The target is the YcfA-like protein.

Target sequence: MRSLPVSKKIPPMSSQKFVKLLNRGDARFVRQSGTSHAIFKREKDGTIYRAPVIMARNELSPKYMKLVLRQLGFTDAEIEALV

Starting binder: QEEEEATEDSFSRRERRRINAEFNRLLRMEDYYDDIVAKSGGGVAAGARMMIASLDSQISEIIEAIRQ

Folding the sequences together gives this model.
């Protein structure tokens, strides 16, 4: 069985993979906003979080993805579980 | 308040707070105009769509700045 992860960097991934990751964390697509991004929403413990997500990029930067995950209320533990 | 220095794959706490606040402001404004589009027609809805397009452009600029 795998050991408990300590701290992991988010690997670069496509928008498509990132969206699947977001969906697994209960962040949901709301609408496409022009050609640049879509709005995602996540409800956790009675709080609603929103973030802009790039939908058509071959490779998203770890810095941007971590910002989005934190904006959507993911904790470091939740991020590690999804990556 | 303790402030983490920015790294290549993360933002400092202060920088993250600024970006988070700006995204929240812009997205709340988009929600407002999106509701107008859903409930209105004609010129009112058209005006709201134009506002949404402007807000999308502002969000895109912030996202592109992040990628540096």
């Amino acid at each position: 069985m795998r050991s408990l992860p300590v701290s992991k960097k988010i690997p670069p991934m496509s928008s498509q993979k990132f969206v699947k990751l977001l969906n697994r964390g209960d962040a949901r697509f709301v609408r496409q906003s022009g050609t640049s991004h879509a709005i995602f929403k996540r409800e956790k413990d009675g709080t609603i979080y929103r973030a802009p997500v790039i939908m058509a990029r071959n490779e998203l930067s770890p810095k941007y993805m971590k910002l989005v995950l934190r904006q959507l209320g993911f904790t470091d533990a939740e991020i590690e579980a999804l990556v | 308040q303790e402030e983490e220095e920015a790294t290549e794959d993360s933002f400092s706490r202060r920088e993250r707070r600024r970006i988070n606040a700006e995204f929240n402001r812009l997205l709340r404004m988009e929600d407002y105009y999106d509701d107008i589009v859903a409930k209105s027609g004609g010129g009112v809805a058209a005006g709201a769509r134009m506002m949404i397009a402007s807000l999308d452009s502002q969000i895109s600029e912030i996202i592109e700045a992040i990628r540096q």

Every structure and outcome here comes from computation, with nothing measured at the bench.

## Step 1: L27I/S60A

L27I/S60A leaves predicted binding about the same, so the starting design remains the incumbent. Isoleucine, on the binder's first helix, rests against target I39, R50 and A51 just as leucine does. On the second helix, position 60 goes from grazing target S36 to grazing H37.

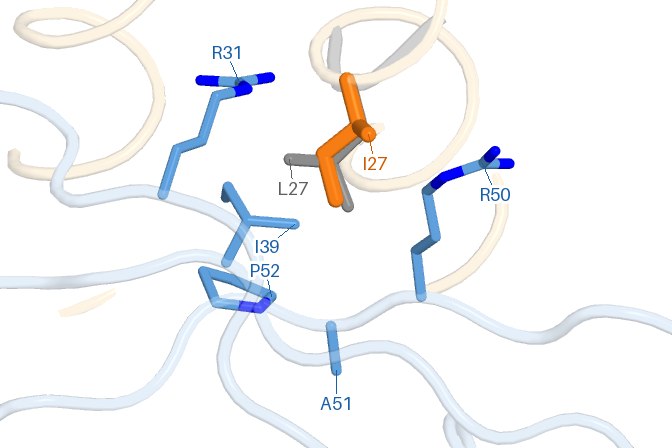
L27I near target I39, R50 and A51, with the old side chain gray, the new one orange and target residues blue. Only one of the repeated predictions is pictured each time, with dashes for its possible hydrogen bonds; the discussion ignores those that don't recur across predictions.

## Step 2: F23S

F23S is expected to be a far weaker binder and is dropped. The first-helix phenylalanine lies against target P52 and Q71, whereas the serine variant cannot be placed reliably on the target. A small polar group probably cannot replace that nonpolar surface.

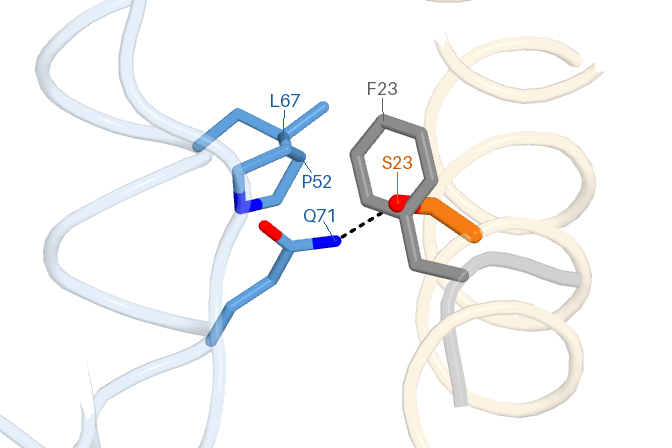
F23S, with target P52, L67 and Q71.

## Step 3: D34R

D34R is expected to be a stronger binder and becomes the incumbent. This first-helix swap trades a salt bridge with target R31 for two neighboring positive charges, though the side chains still touch. Binder L27 also loses target A51. Arginines can stack despite their charge, but the contacts don't clearly explain the gain.

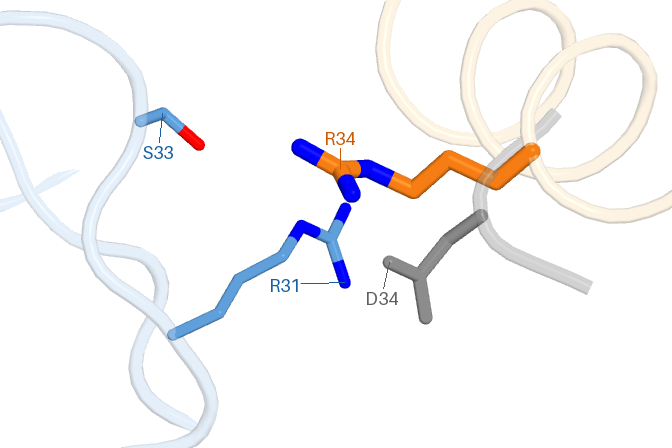
D34R beside target R31 and S33.

## Step 4: D9I/R34S

With D9I/R34S, predicted binding is far weaker, and the incumbent stays. Binder loop residue 9 loses its salt bridge to target K9 and only brushes K63. Binder S34 hydrogen-bonds to target R31, while binder R16 stops leaning on target R70. Either swap, or both, could be responsible.

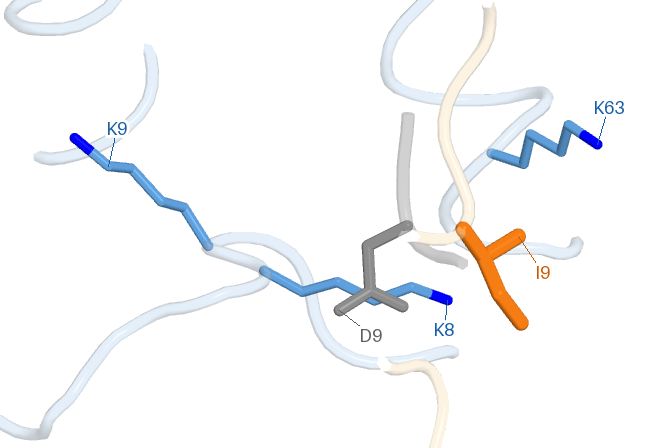
D9I, with target K8, K9 and K63.

## Step 5: F11G

F11G makes little difference to expected binding and is not kept. The loop phenylalanine covers target K63 and L67, while glycine has no lasting partner. Binder D9 also loses its bridge to target K9, but binder I66 picks up target K63, which may partly compensate.

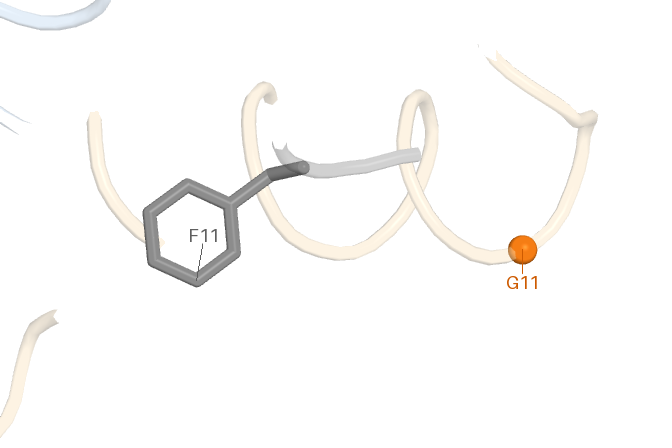
F11G, with the old binder laid onto the new pose.

## Step 6: E30P/E64D

E30P/E64D gives a much weaker predicted binder and is discarded. In the incumbent, E30 and E64 form salt bridges with target R31 and R57, respectively; the variant has no dependable bound arrangement. Proline may disrupt the first helix, and the shorter aspartate may not reach from the second, but the effects cannot be separated.

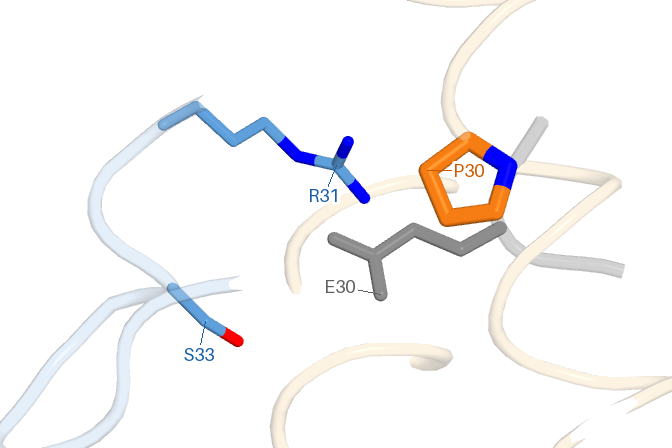
E30P near target R31 and S33.

## Step 7: N20I/I63A

N20I/I63A is expected to bind about as well as the incumbent, which stays. Position 20, on the first helix, exchanges a hydrogen bond to target Q71 for broader packing across L67, R70 and Q71. Position 63, on the second, keeps target I54 but loses H37, P52 and Y64. A gain may be canceling a loss.

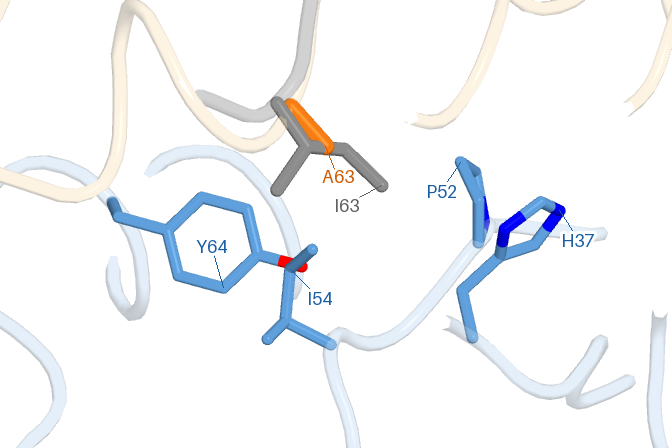
I63A among target H37, P52, I54 and Y64.

## Step 8: R16Y/R28Y

Predicted binding holds level with R16Y/R28Y, so neither first-helix swap is kept. Binder Y16 still touches target L67 and R70, sheds the like charge beside R70 and hydrogen-bonds to the backbone of R70 and Q71. Binder position 28 loses only a glancing contact with target R50.

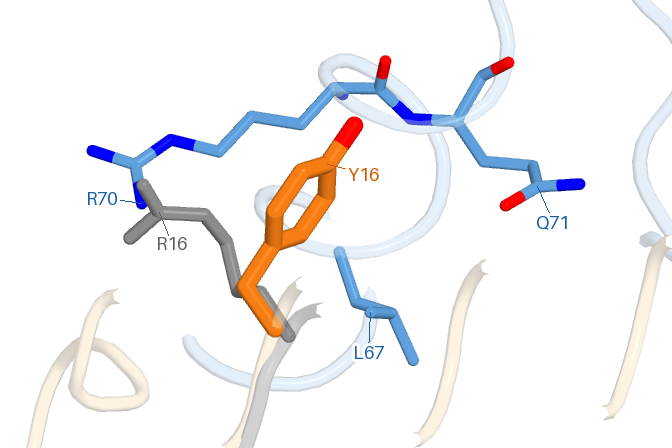
R16Y, with target L67, R70 and Q71.

## Step 9: N20I/R67N

N20I/R67N yields a stronger predicted binder, and both swaps join D34R in the incumbent. Binder I20 again spans target L67, R70 and Q71. At the end of the second helix, N67 removes a positive charge near target R57, keeps I54, adds Y64 and hydrogen-bonds to S61, including its backbone. Both changes look chemically favorable, but neither is tested alone.

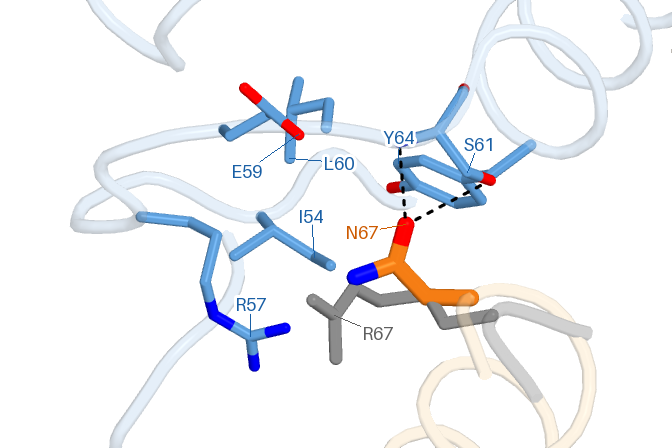
R67N among target I54, R57, S61 and Y64.

## Step 10: E30Y

E30Y is expected to be a weaker binder and is set aside. Both side chains hydrogen-bond to target S33, so the contacts leave the loss unexplained. Glutamate's charge may suit nearby target R31, its partner in several other models.

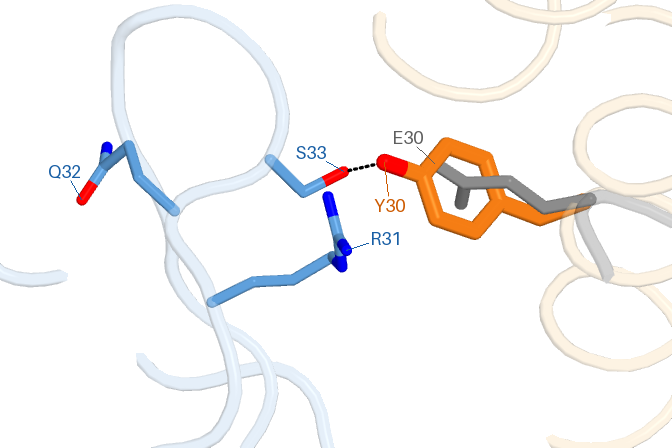
E30Y beside target R31, Q32 and S33.

## Step 11: D9E

D9E is neutral for predicted binding and is not adopted. The longer acid still touches target K9 but loses the salt bridge, suggesting that this loop pairing is dispensable. Binder E30 and D56 also lose hydrogen bonds to target S33 and G34, at no evident cost.

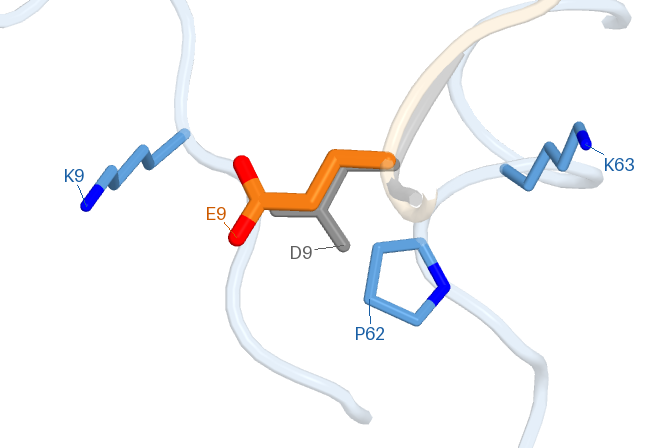
D9E, with target K9, P62 and K63.

## Step 12: F23Y

F23Y is expected to be a comparable binder, leaving the incumbent in place. Tyrosine preserves the contacts with target P52 and Q71 and adds L67. Set against serine, this suggests a hydroxyl is tolerated when enough nonpolar bulk comes with it.

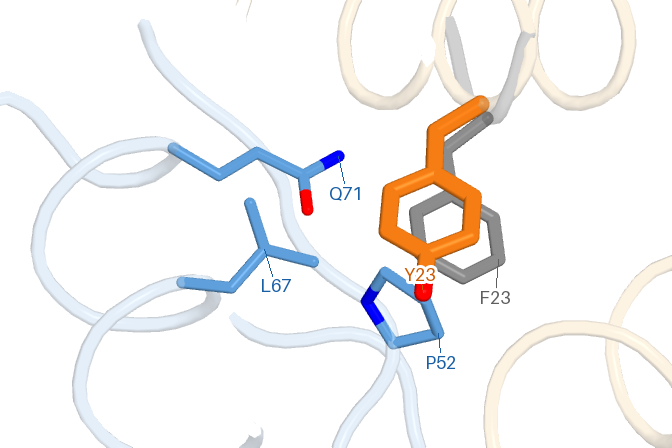
F23Y near target P52, L67 and Q71.

## Step 13: R34T

R34T weakens predicted binding, so arginine stays. Threonine loses target R31 without finding another stable partner, and binder N67 slips off target I54. Arginine's reach may matter, though touching target R31 cannot be the whole story, since aspartate does that too.

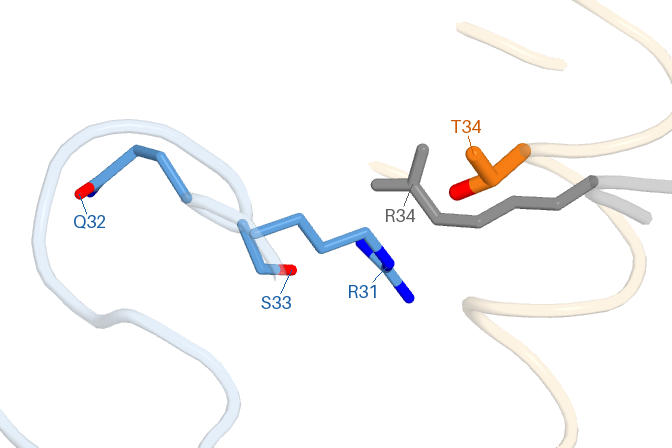
R34T, with target R31, Q32 and S33.

## Step 14: F23Y/R28K

F23Y/R28K roughly matches the incumbent in expected binding and is not retained. Tyrosine again adds target L67. Lysine, like the arginine it replaces, only skims target R50, consistent with a peripheral role for binder position 28.

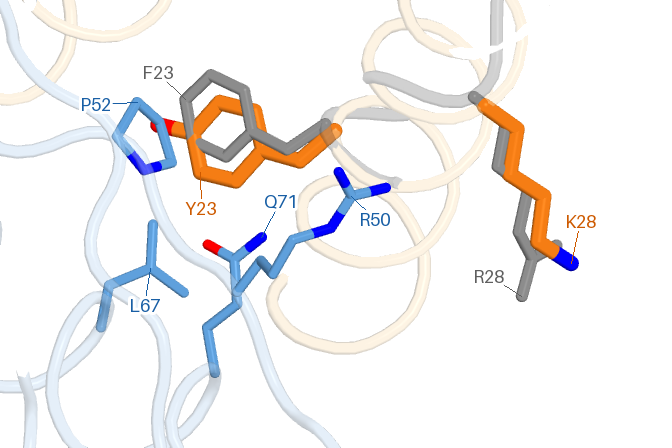
F23Y/R28K, with target R50, P52, L67 and Q71.

## Step 15: R16L

R16L brings no clear change in predicted binding, and the incumbent holds. Leucine maintains contact with target L67 and R70 while removing the like charge, so repulsion there is probably no great burden.

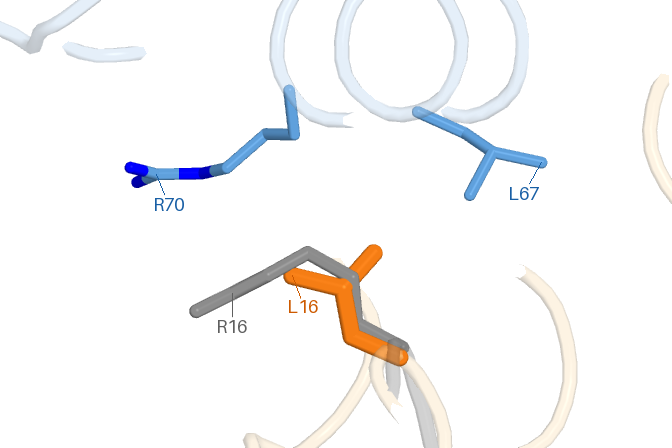
R16L beside target L67 and R70.

## Step 16: R16E

R16E is expected to be neither stronger nor weaker, and is passed over. Glutamate keeps the same packing and forms a salt bridge with target R70. Binder R13 now pairs with target D76 but also approaches R70. Binder position 16 seems indifferent to charge.

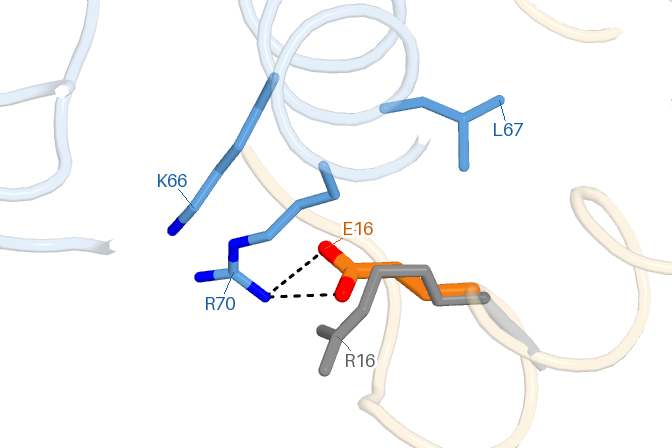
R16E near target K66, L67 and R70.

## Step 17: I20L

With I20L, modeled binding is essentially unchanged, so I20 stays. Leucine holds on to target L67 and Q71 but lets go of R70. Either branched hydrophobic shape appears adequate.

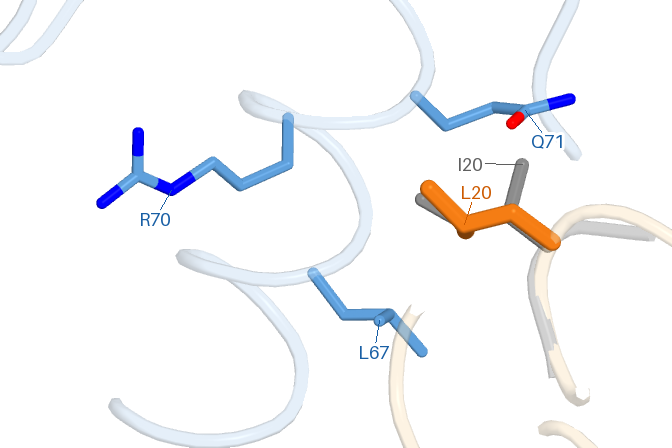
I20L, with target L67, R70 and Q71.

## Step 18: F23I

F23I is expected to be a stronger binder and takes over as the incumbent. Isoleucine meets target P52 and Q71, as the ring does, and a few contacts elsewhere disappear, including binder R16 with target L67. The contacts don't account for the gain; perhaps a compact hydrophobic side chain seats better.

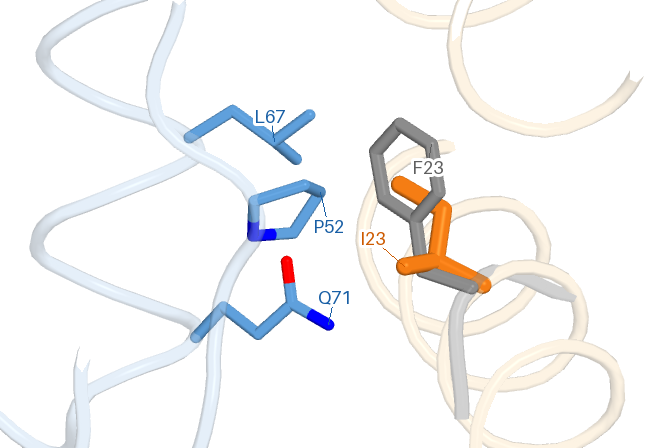
F23I beside target P52, L67 and Q71.

## Step 19: E8A

E8A leaves expected binding where it is and is not carried forward. This loop position hardly reaches target K63 with either side chain, so its charge probably contributes little.

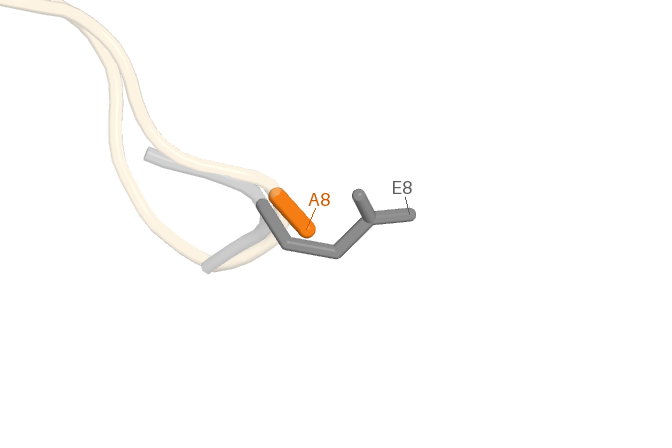
Close-up of E8A on the binder.

## What the predictions favor

The best design carries N20I/F23I/D34R/R67N and is expected to be a far stronger binder than the start.

Final binder: QEEEEATEDSFSRRERRRIIAEINRLLRMEDYYRDIVAKSGGGVAAGARMMIASLDSQISEIIEAINQ

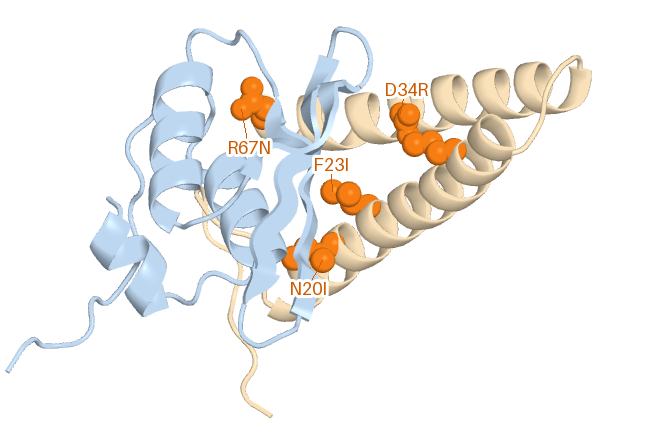
The final complex, with the target pale blue, the binder pale orange and side chains that differ from the start as orange spheres.

On the binder's first helix, the predictions favor hydrophobic residues at 19, 20, 23 and 27, facing target L67, Q71, P52 and I39. Position 23 has the clearest preference: isoleucine does best, and aromatics are acceptable. Near target R31, the favored binder residues are glutamate at 30 and, despite its charge, arginine at 34. Binder D31 pairs with target R50.

On the second helix, I59, I63 and I66 cover target H37, P52, I54 and Y64. Binder E64 bridges to target R57, and neutral N67 hydrogen-bonds to target S61. These roles are less certain, since no swap on this helix is tested alone.

Binder positions 8, 11, 16 and 28 look permissive, and an added salt bridge need not improve predicted binding. The predictions argue against a small polar residue at 23, tyrosine at 30 and threonine at 34, and strongly against the pairs D9I/R34S and E30P/E64D.